User: The target is the squalene synthase HpnD from Verrucomicrobiales, possibly just one domain of it: MGEDLKNGGRIYLPLNDMIRFQYSERDLIGRVHDGRFIALMAYQADRAEALYQEAIDCLHQEDAKALKAAEAMRKIYQTLLKKIKADGFRVFDKRYRLSKTRKSAILIATLMS

The starting design is a 75-residue minibinder: MSAKKIFRFYLYIFKGFELLLDMAVIEDDDDDDDERRARRLIRRFRRKFEKAESPEEMIDVAEEASKAFLKFIAQ

Where does it sit?

Model: Its first helix lies along a largely nonpolar, helical face of the target that includes Ala48, Leu51, Tyr52, Ala55, Leu67, Ala70 and Tyr77. The following loop pairs with the backbone of target Tyr96, near Arg95 and Arg97, and the third helix reaches target Met73. All structures and effects on binding here are a model's predictions, plausible but unmeasured.

User: Binder Phe9 touches target Ala55, Cys58, Leu59, Leu67, Ala70 and Glu71. What does F9P do?

Model: It ranks worse than the starting design, which remains the parent for further mutations. Proline keeps only Cys58 and Leu59, and the binder shifts. Losing the broad aromatic surface probably matters, as may proline's tendency to disrupt a helix.

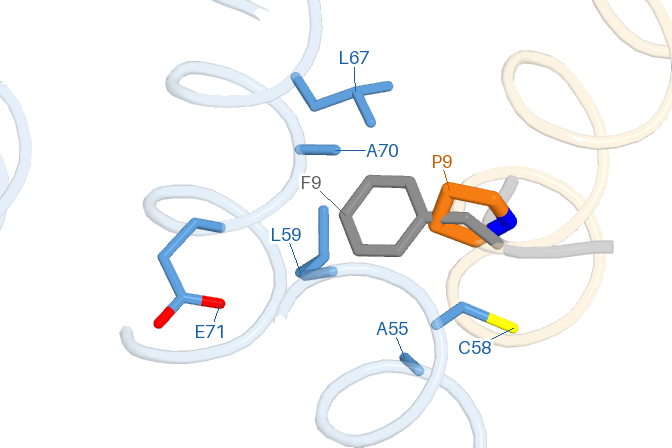
F9P beside target Ala55, Cys58, Leu59 and Leu67, with the old side chain gray, the new one orange and target residues blue. Here and below, any dashes link polar atoms that lie close in one sampled model; a bond that most other predictions lack is treated as absent in the text.

User: In the binder's loop, Ile26 rests against target Leu80. How does I26A fare?

Model: Predicted binding is sharply reduced. Alanine touches target Arg10 instead of Leu80, which suggests that the loop needs a larger hydrophobic side chain to anchor it there.

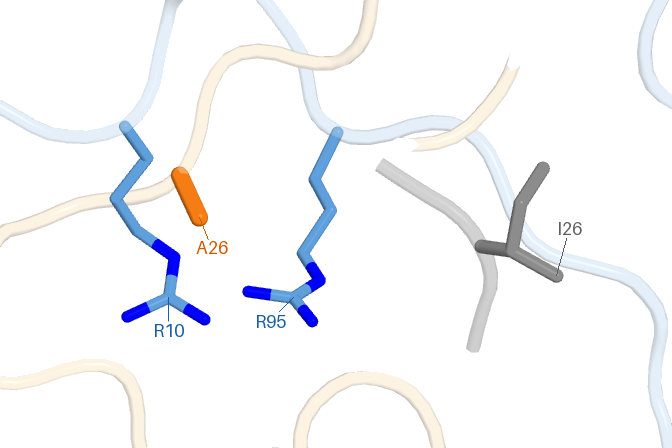
I26A with target Arg10 and Arg95, the old binder overlaid on the new pose.

User: What about L19F, where the binder's leucine meets target Arg47 and Ala48?

Model: That variant comes out far behind in the prediction. The model cannot place the binder with confidence, so there are no dependable new contacts to describe. A rigid ring may be too bulky for the space leucine fills.

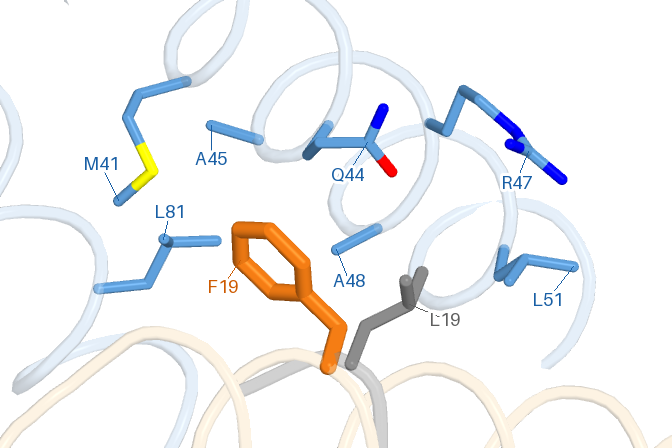
L19F among target Gln44, Arg47, Ala48 and Leu51.

User: Suppose binder Phe9, in its pocket between target Ala55 and Glu71, gains a hydroxyl through F9Y.

Model: This is computed to be favorable, and the variant becomes the parent. Tyrosine keeps the phenylalanine's contacts except Cys58, and hydrogen-bonds to both the side chain and backbone of target Glu71. The pocket seems to suit a ring, which proline lacks, with a polar tip to meet its rim.

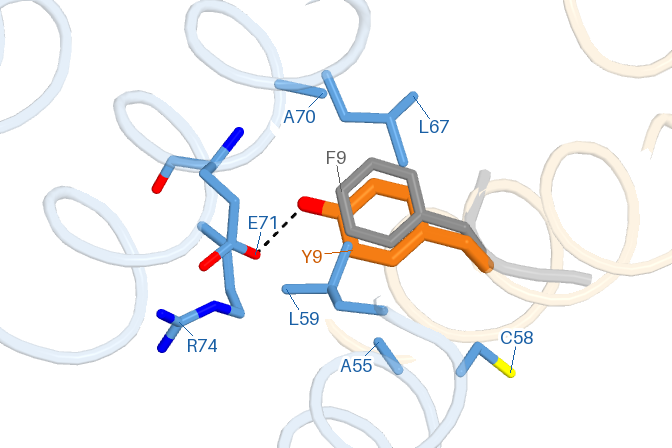
F9Y with target Ala55, Leu59, Leu67, Ala70 and Glu71.

User: In this parent, binder Lys5 lies against target His60 and hydrogen-bonds to it. What happens with K5R?

Model: Predicted binding is improved, so Arg5 is carried forward along with Tyr9. Arginine still touches His60 but trades the hydrogen bond for a salt bridge to target Asp63. Its longer reach and broad charged group probably make that pairing easier. The backbone of binder Ser2 also gains a hydrogen bond to Asp63.

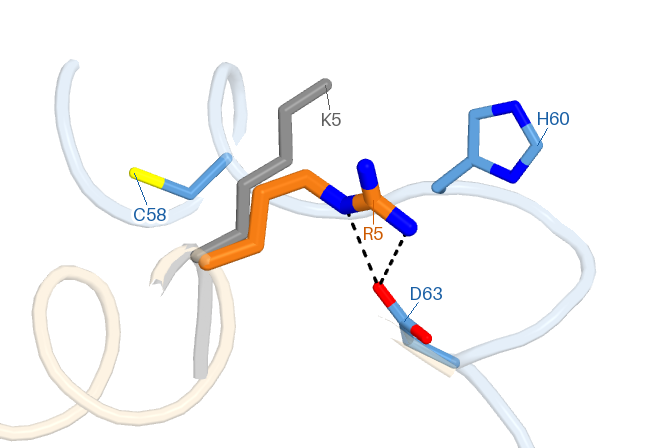
K5R near target Cys58, His60 and Asp63.

User: Binder Gly16 makes a backbone hydrogen bond to target Tyr52. How does G16A compare?

Model: It ranks worse. The methyl group touches target Ala48, Leu51 and Tyr52, but the hydrogen bond disappears, and neighboring binder Phe17 loses target Tyr52 and Arg74. Alanine usually suits a helix, yet here it may obstruct the close approach that glycine allows.

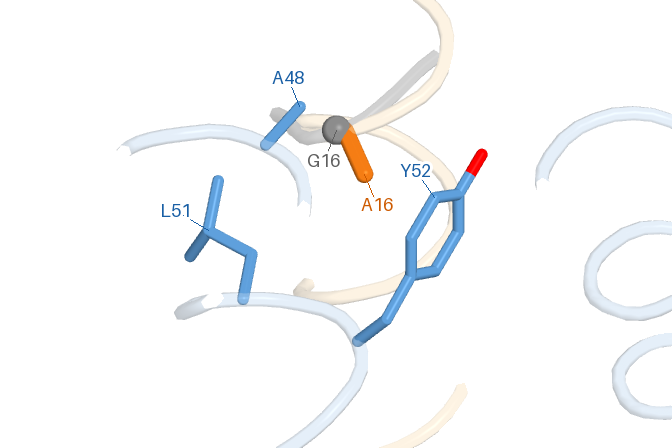
G16A facing target Ala48, Leu51 and Tyr52.

User: On the binder's third helix, Phe72 contacts target Met73. What is the effect of F72M?

Model: It is computed to be strongly unfavorable. Methionine still reaches Met73, so the local contact does not explain the size of the drop. Binder Leu21 and Ala24 lose their backbone hydrogen bonds to target Arg10, but those also vanish in less disruptive circumstances, since such peripheral bonds can be fragile. The ring might instead help hold the binder's own helices in place.

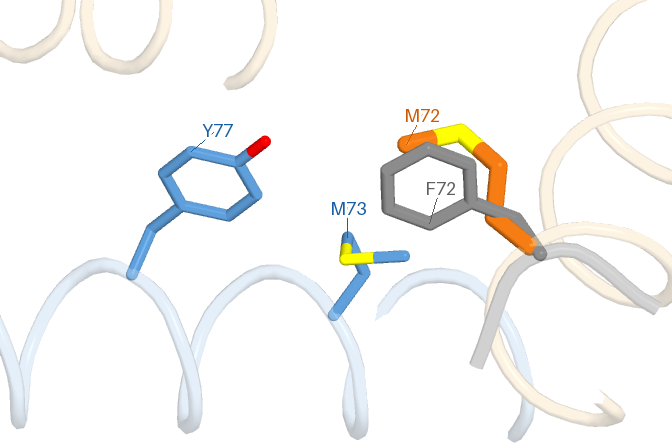
F72M beside target Met73 and Tyr77.

User: K15E reverses the charge of a binder lysine that leans on target Leu51. Does that matter?

Model: Predicted binding is essentially unchanged, and the parent keeps Lys15. Glutamate touches Leu51 too, so the contact probably relies on the carbon stem that both side chains share.

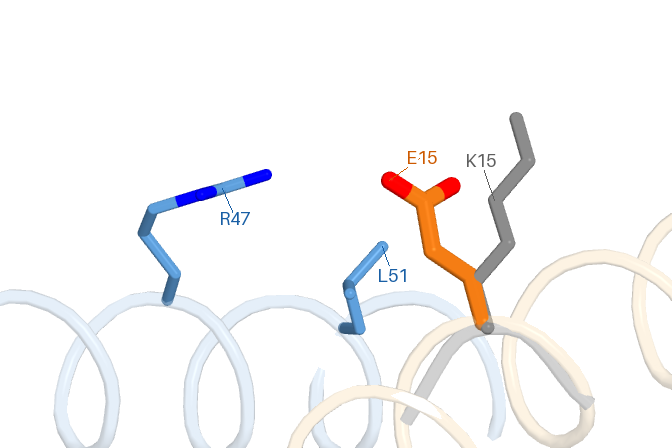
K15E near target Arg47 and Leu51.

User: Binder Phe17 spans target Tyr52, Met73, Arg74 and Tyr77. How about F17L?

Model: The variant falls behind in the prediction. Leucine holds on to Met73 and Tyr77 but misses Tyr52 and Arg74. It is hydrophobic, but apparently lacks the breadth to bridge both sides of this groove.

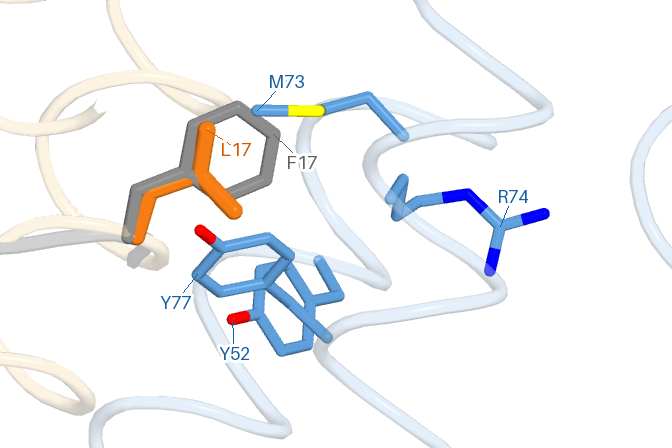
F17L among target Tyr52, Met73, Arg74 and Tyr77.

User: And Y12K? The binder's Tyr12 covers target Leu51, Glu54, Ala55 and Cys58.

Model: It ranks about level with the parent and is not adopted. Lysine gives up Leu51 and Cys58, keeps the other two and forms a salt bridge with Glu54. The charge pair may offset the lost packing.

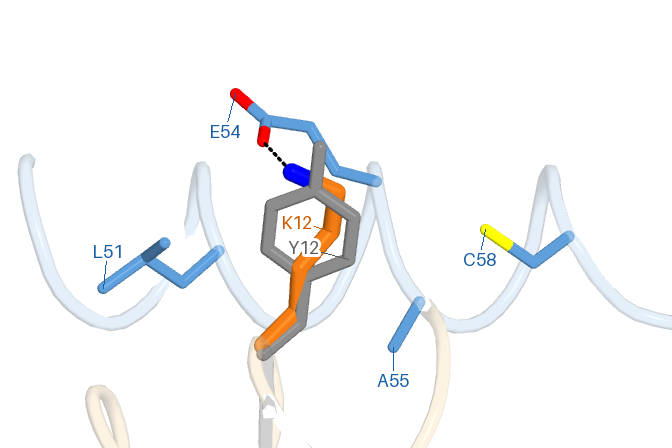
Y12K with target Leu51, Glu54, Ala55 and Cys58.

User: Binder Ala24 touches target Val91, and its backbone hydrogen-bonds to target Arg10. What comes of A24L?

Model: The prediction shows no real change, so alanine stays. Leucine only grazes target Arg10, Ile11, Ile84 and Val91, and the hydrogen bond is gone. There seems to be room for it, but no snug pocket.

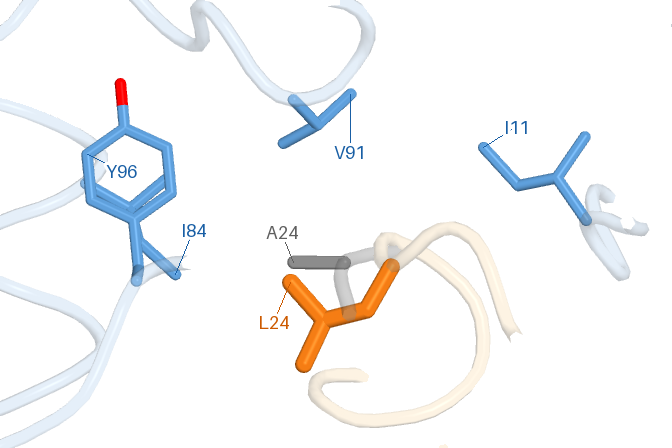
A24L near target Ile11, Ile84, Val91 and Tyr96.

User: Ala38, on the binder's second helix, only brushes target Tyr77. What does A38L give?

Model: Predicted binding stays about the same, and the parent is retained. Leucine does settle against Tyr77, but binder Leu21 loses its contact with that ring. One contact may simply replace another.

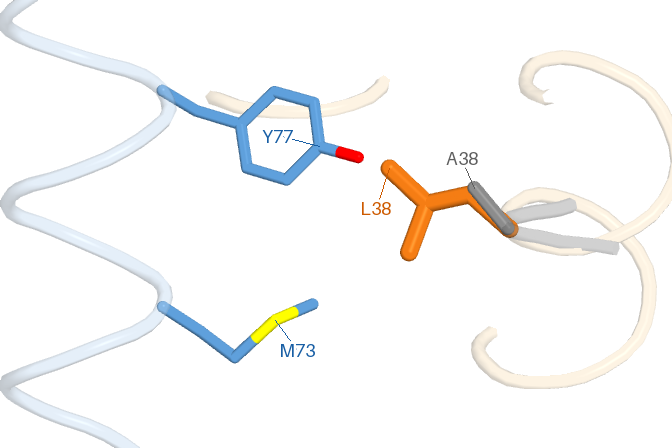
A38L beside target Met73 and Tyr77.

User: Binder Ser66 makes only glancing contact with target Ala66 and Ala69. How does S66D do?

Model: It comes out even in the prediction, so serine remains. Aspartate touches target Leu67 and Ala69 and hydrogen-bonds to the backbone of Ala69 and Ala70. Those bonds may just repay the cost of taking a charged group away from water.

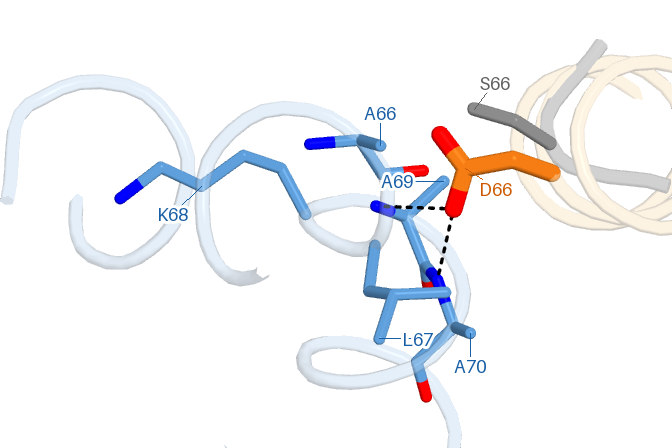
S66D with target Ala66, Leu67, Ala69 and Ala70.

User: What if binder Phe17, between target Tyr52, Met73, Arg74 and Tyr77, is changed by F17V?

Model: Predicted binding is reduced. Valine reaches only Tyr77. As with leucine, the likely problem is that a smaller aliphatic group cannot cover what the ring covers.

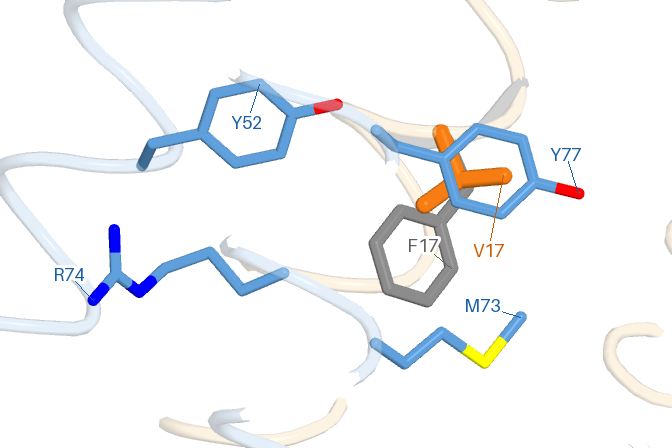
F17V among target Tyr52, Met73, Arg74 and Tyr77.

User: Binder Glu27 has a salt bridge to target Arg95 and a backbone hydrogen bond with target Tyr96. What about E27G?

Model: That mutation is computed to be unfavorable. Glycine scarcely meets Arg95, and both the salt bridge and this residue's backbone pairing are lost. Removing the charge and loosening the loop could each contribute.

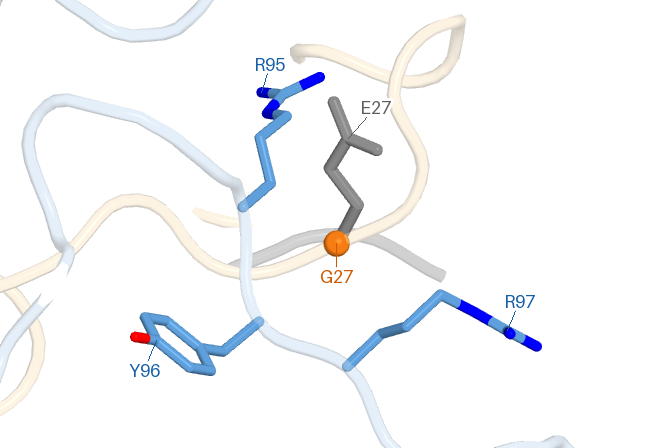
E27G alongside target Arg95, Tyr96 and Arg97.

User: How does S66K work out, starting from the binder serine's light touch on target Ala66 and Ala69?

Model: It ranks far worse. Lysine only skims Ala66 and makes none of aspartate's hydrogen bonds. Backbone amide groups near the start of a helix welcome a short hydrogen-bond acceptor, so a long, positive side chain may be a poor match here, although the contacts alone do not account for so large a drop.

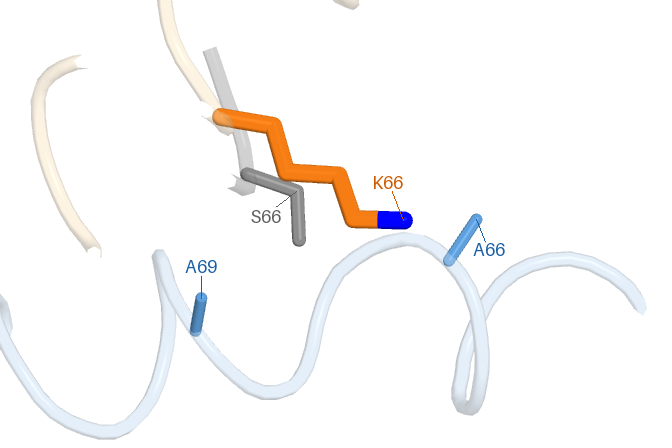
S66K near target Ala66 and Ala69.

User: Binder Leu21 lies against target Tyr77, with a backbone hydrogen bond to target Arg10. What does the isomer swap L21I do?

Model: The prediction puts it far behind the parent. Isoleucine loses Tyr77 and the hydrogen bond, leaving only a faint contact with Arg10. Branching next to the backbone may distort the end of the helix and the loop beyond, where binder Ala24 and Val25 also lose contacts.

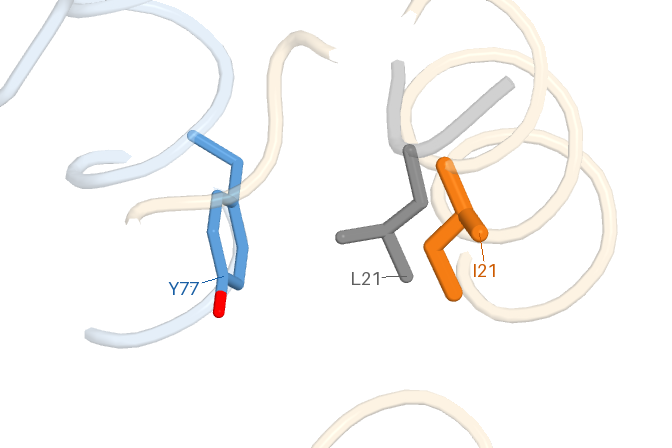
L21I beside target Tyr77.

User: At the binder's N-terminus, Met1 touches target Ala66. What is predicted for M1R?

Model: It ranks worse. Arginine finds no stable partner, and the hydrogen bonds from binder Ser2 to target Asp63 and from binder Tyr9 to the backbone of target Glu71 disappear. Methionine's nonpolar contact may help seat this end of the binder.

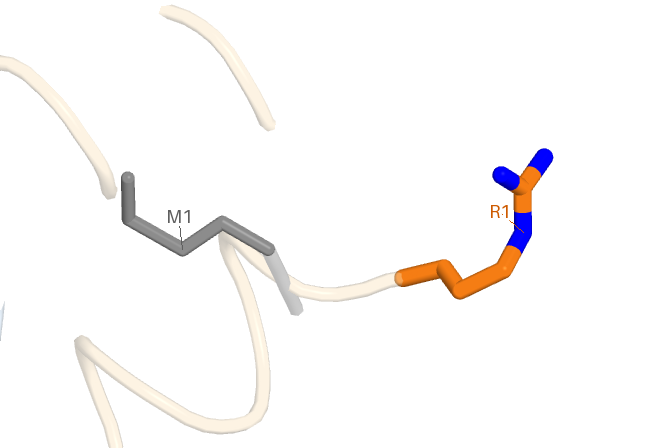
M1R, with the old binder overlaid on the new pose and no target residue near enough to be drawn.

User: Binder Arg8 rests on target Cys58. How does R8F fare?

Model: Predicted binding is reduced. Phenylalanine hardly reaches Cys58. Arginine's flexible stem may follow this edge of the site better than a stiff ring, though the contacts offer little further explanation.

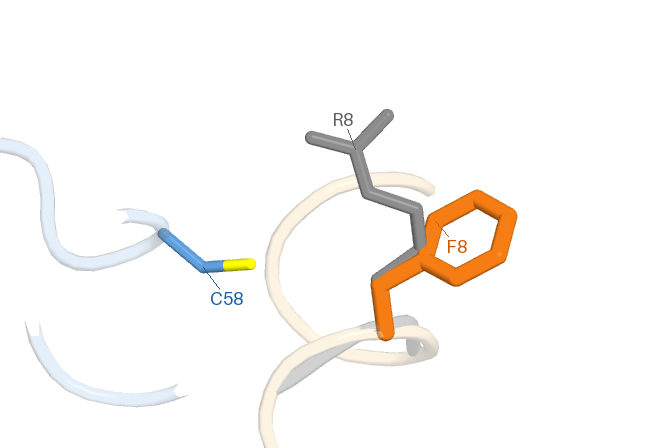
R8F next to target Cys58.

User: Which design is best overall?

Model: The one carrying F9Y and K5R. It ranks far better than the start, and its interface is predicted with confidence.

Its sequence is: MSAKRIFRYYLYIFKGFELLLDMAVIEDDDDDDDERRARRLIRRFRRKFEKAESPEEMIDVAEEASKAFLKFIAQ

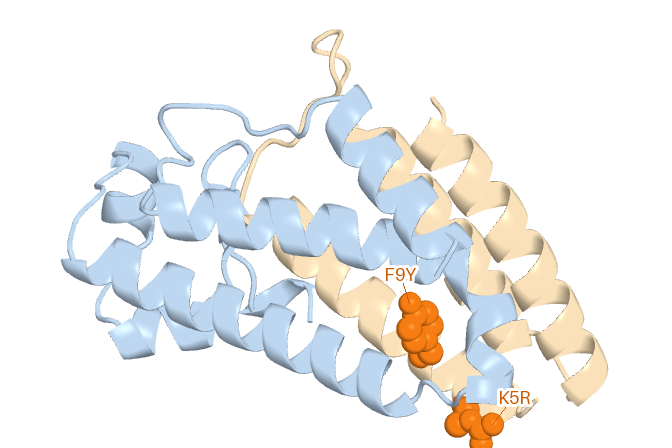
The whole final complex, with the target pale blue, the binder pale orange and the side chains changed by F9Y and K5R as orange spheres.

User: What does this target want from a binder?

Model: The predictions favor a closely seated first helix. On the binder, that means tyrosine at 9 to fill the nonpolar pocket and hydrogen-bond to target Glu71, arginine at 5 to pair with target Asp63, glycine at 16 against target Tyr52, and phenylalanine at 17 to span the groove. They also favor leucine at 19 and 21, isoleucine at 26 against target Leu80, glutamate at 27 beside target Arg95, and phenylalanine at 72, along with Met1 and Arg8.

Binder positions 12, 15, 24 and 38 tolerate the replacements tried, and 66 accepts serine or aspartate, so an extra contact is not necessarily a predicted gain. The predictions argue against proline at 9, added bulk at 16 or 19, branching near the backbone at 21, smaller side chains at 17, 26 or 27, methionine at 72, arginine at 1, phenylalanine at 8 and lysine at 66.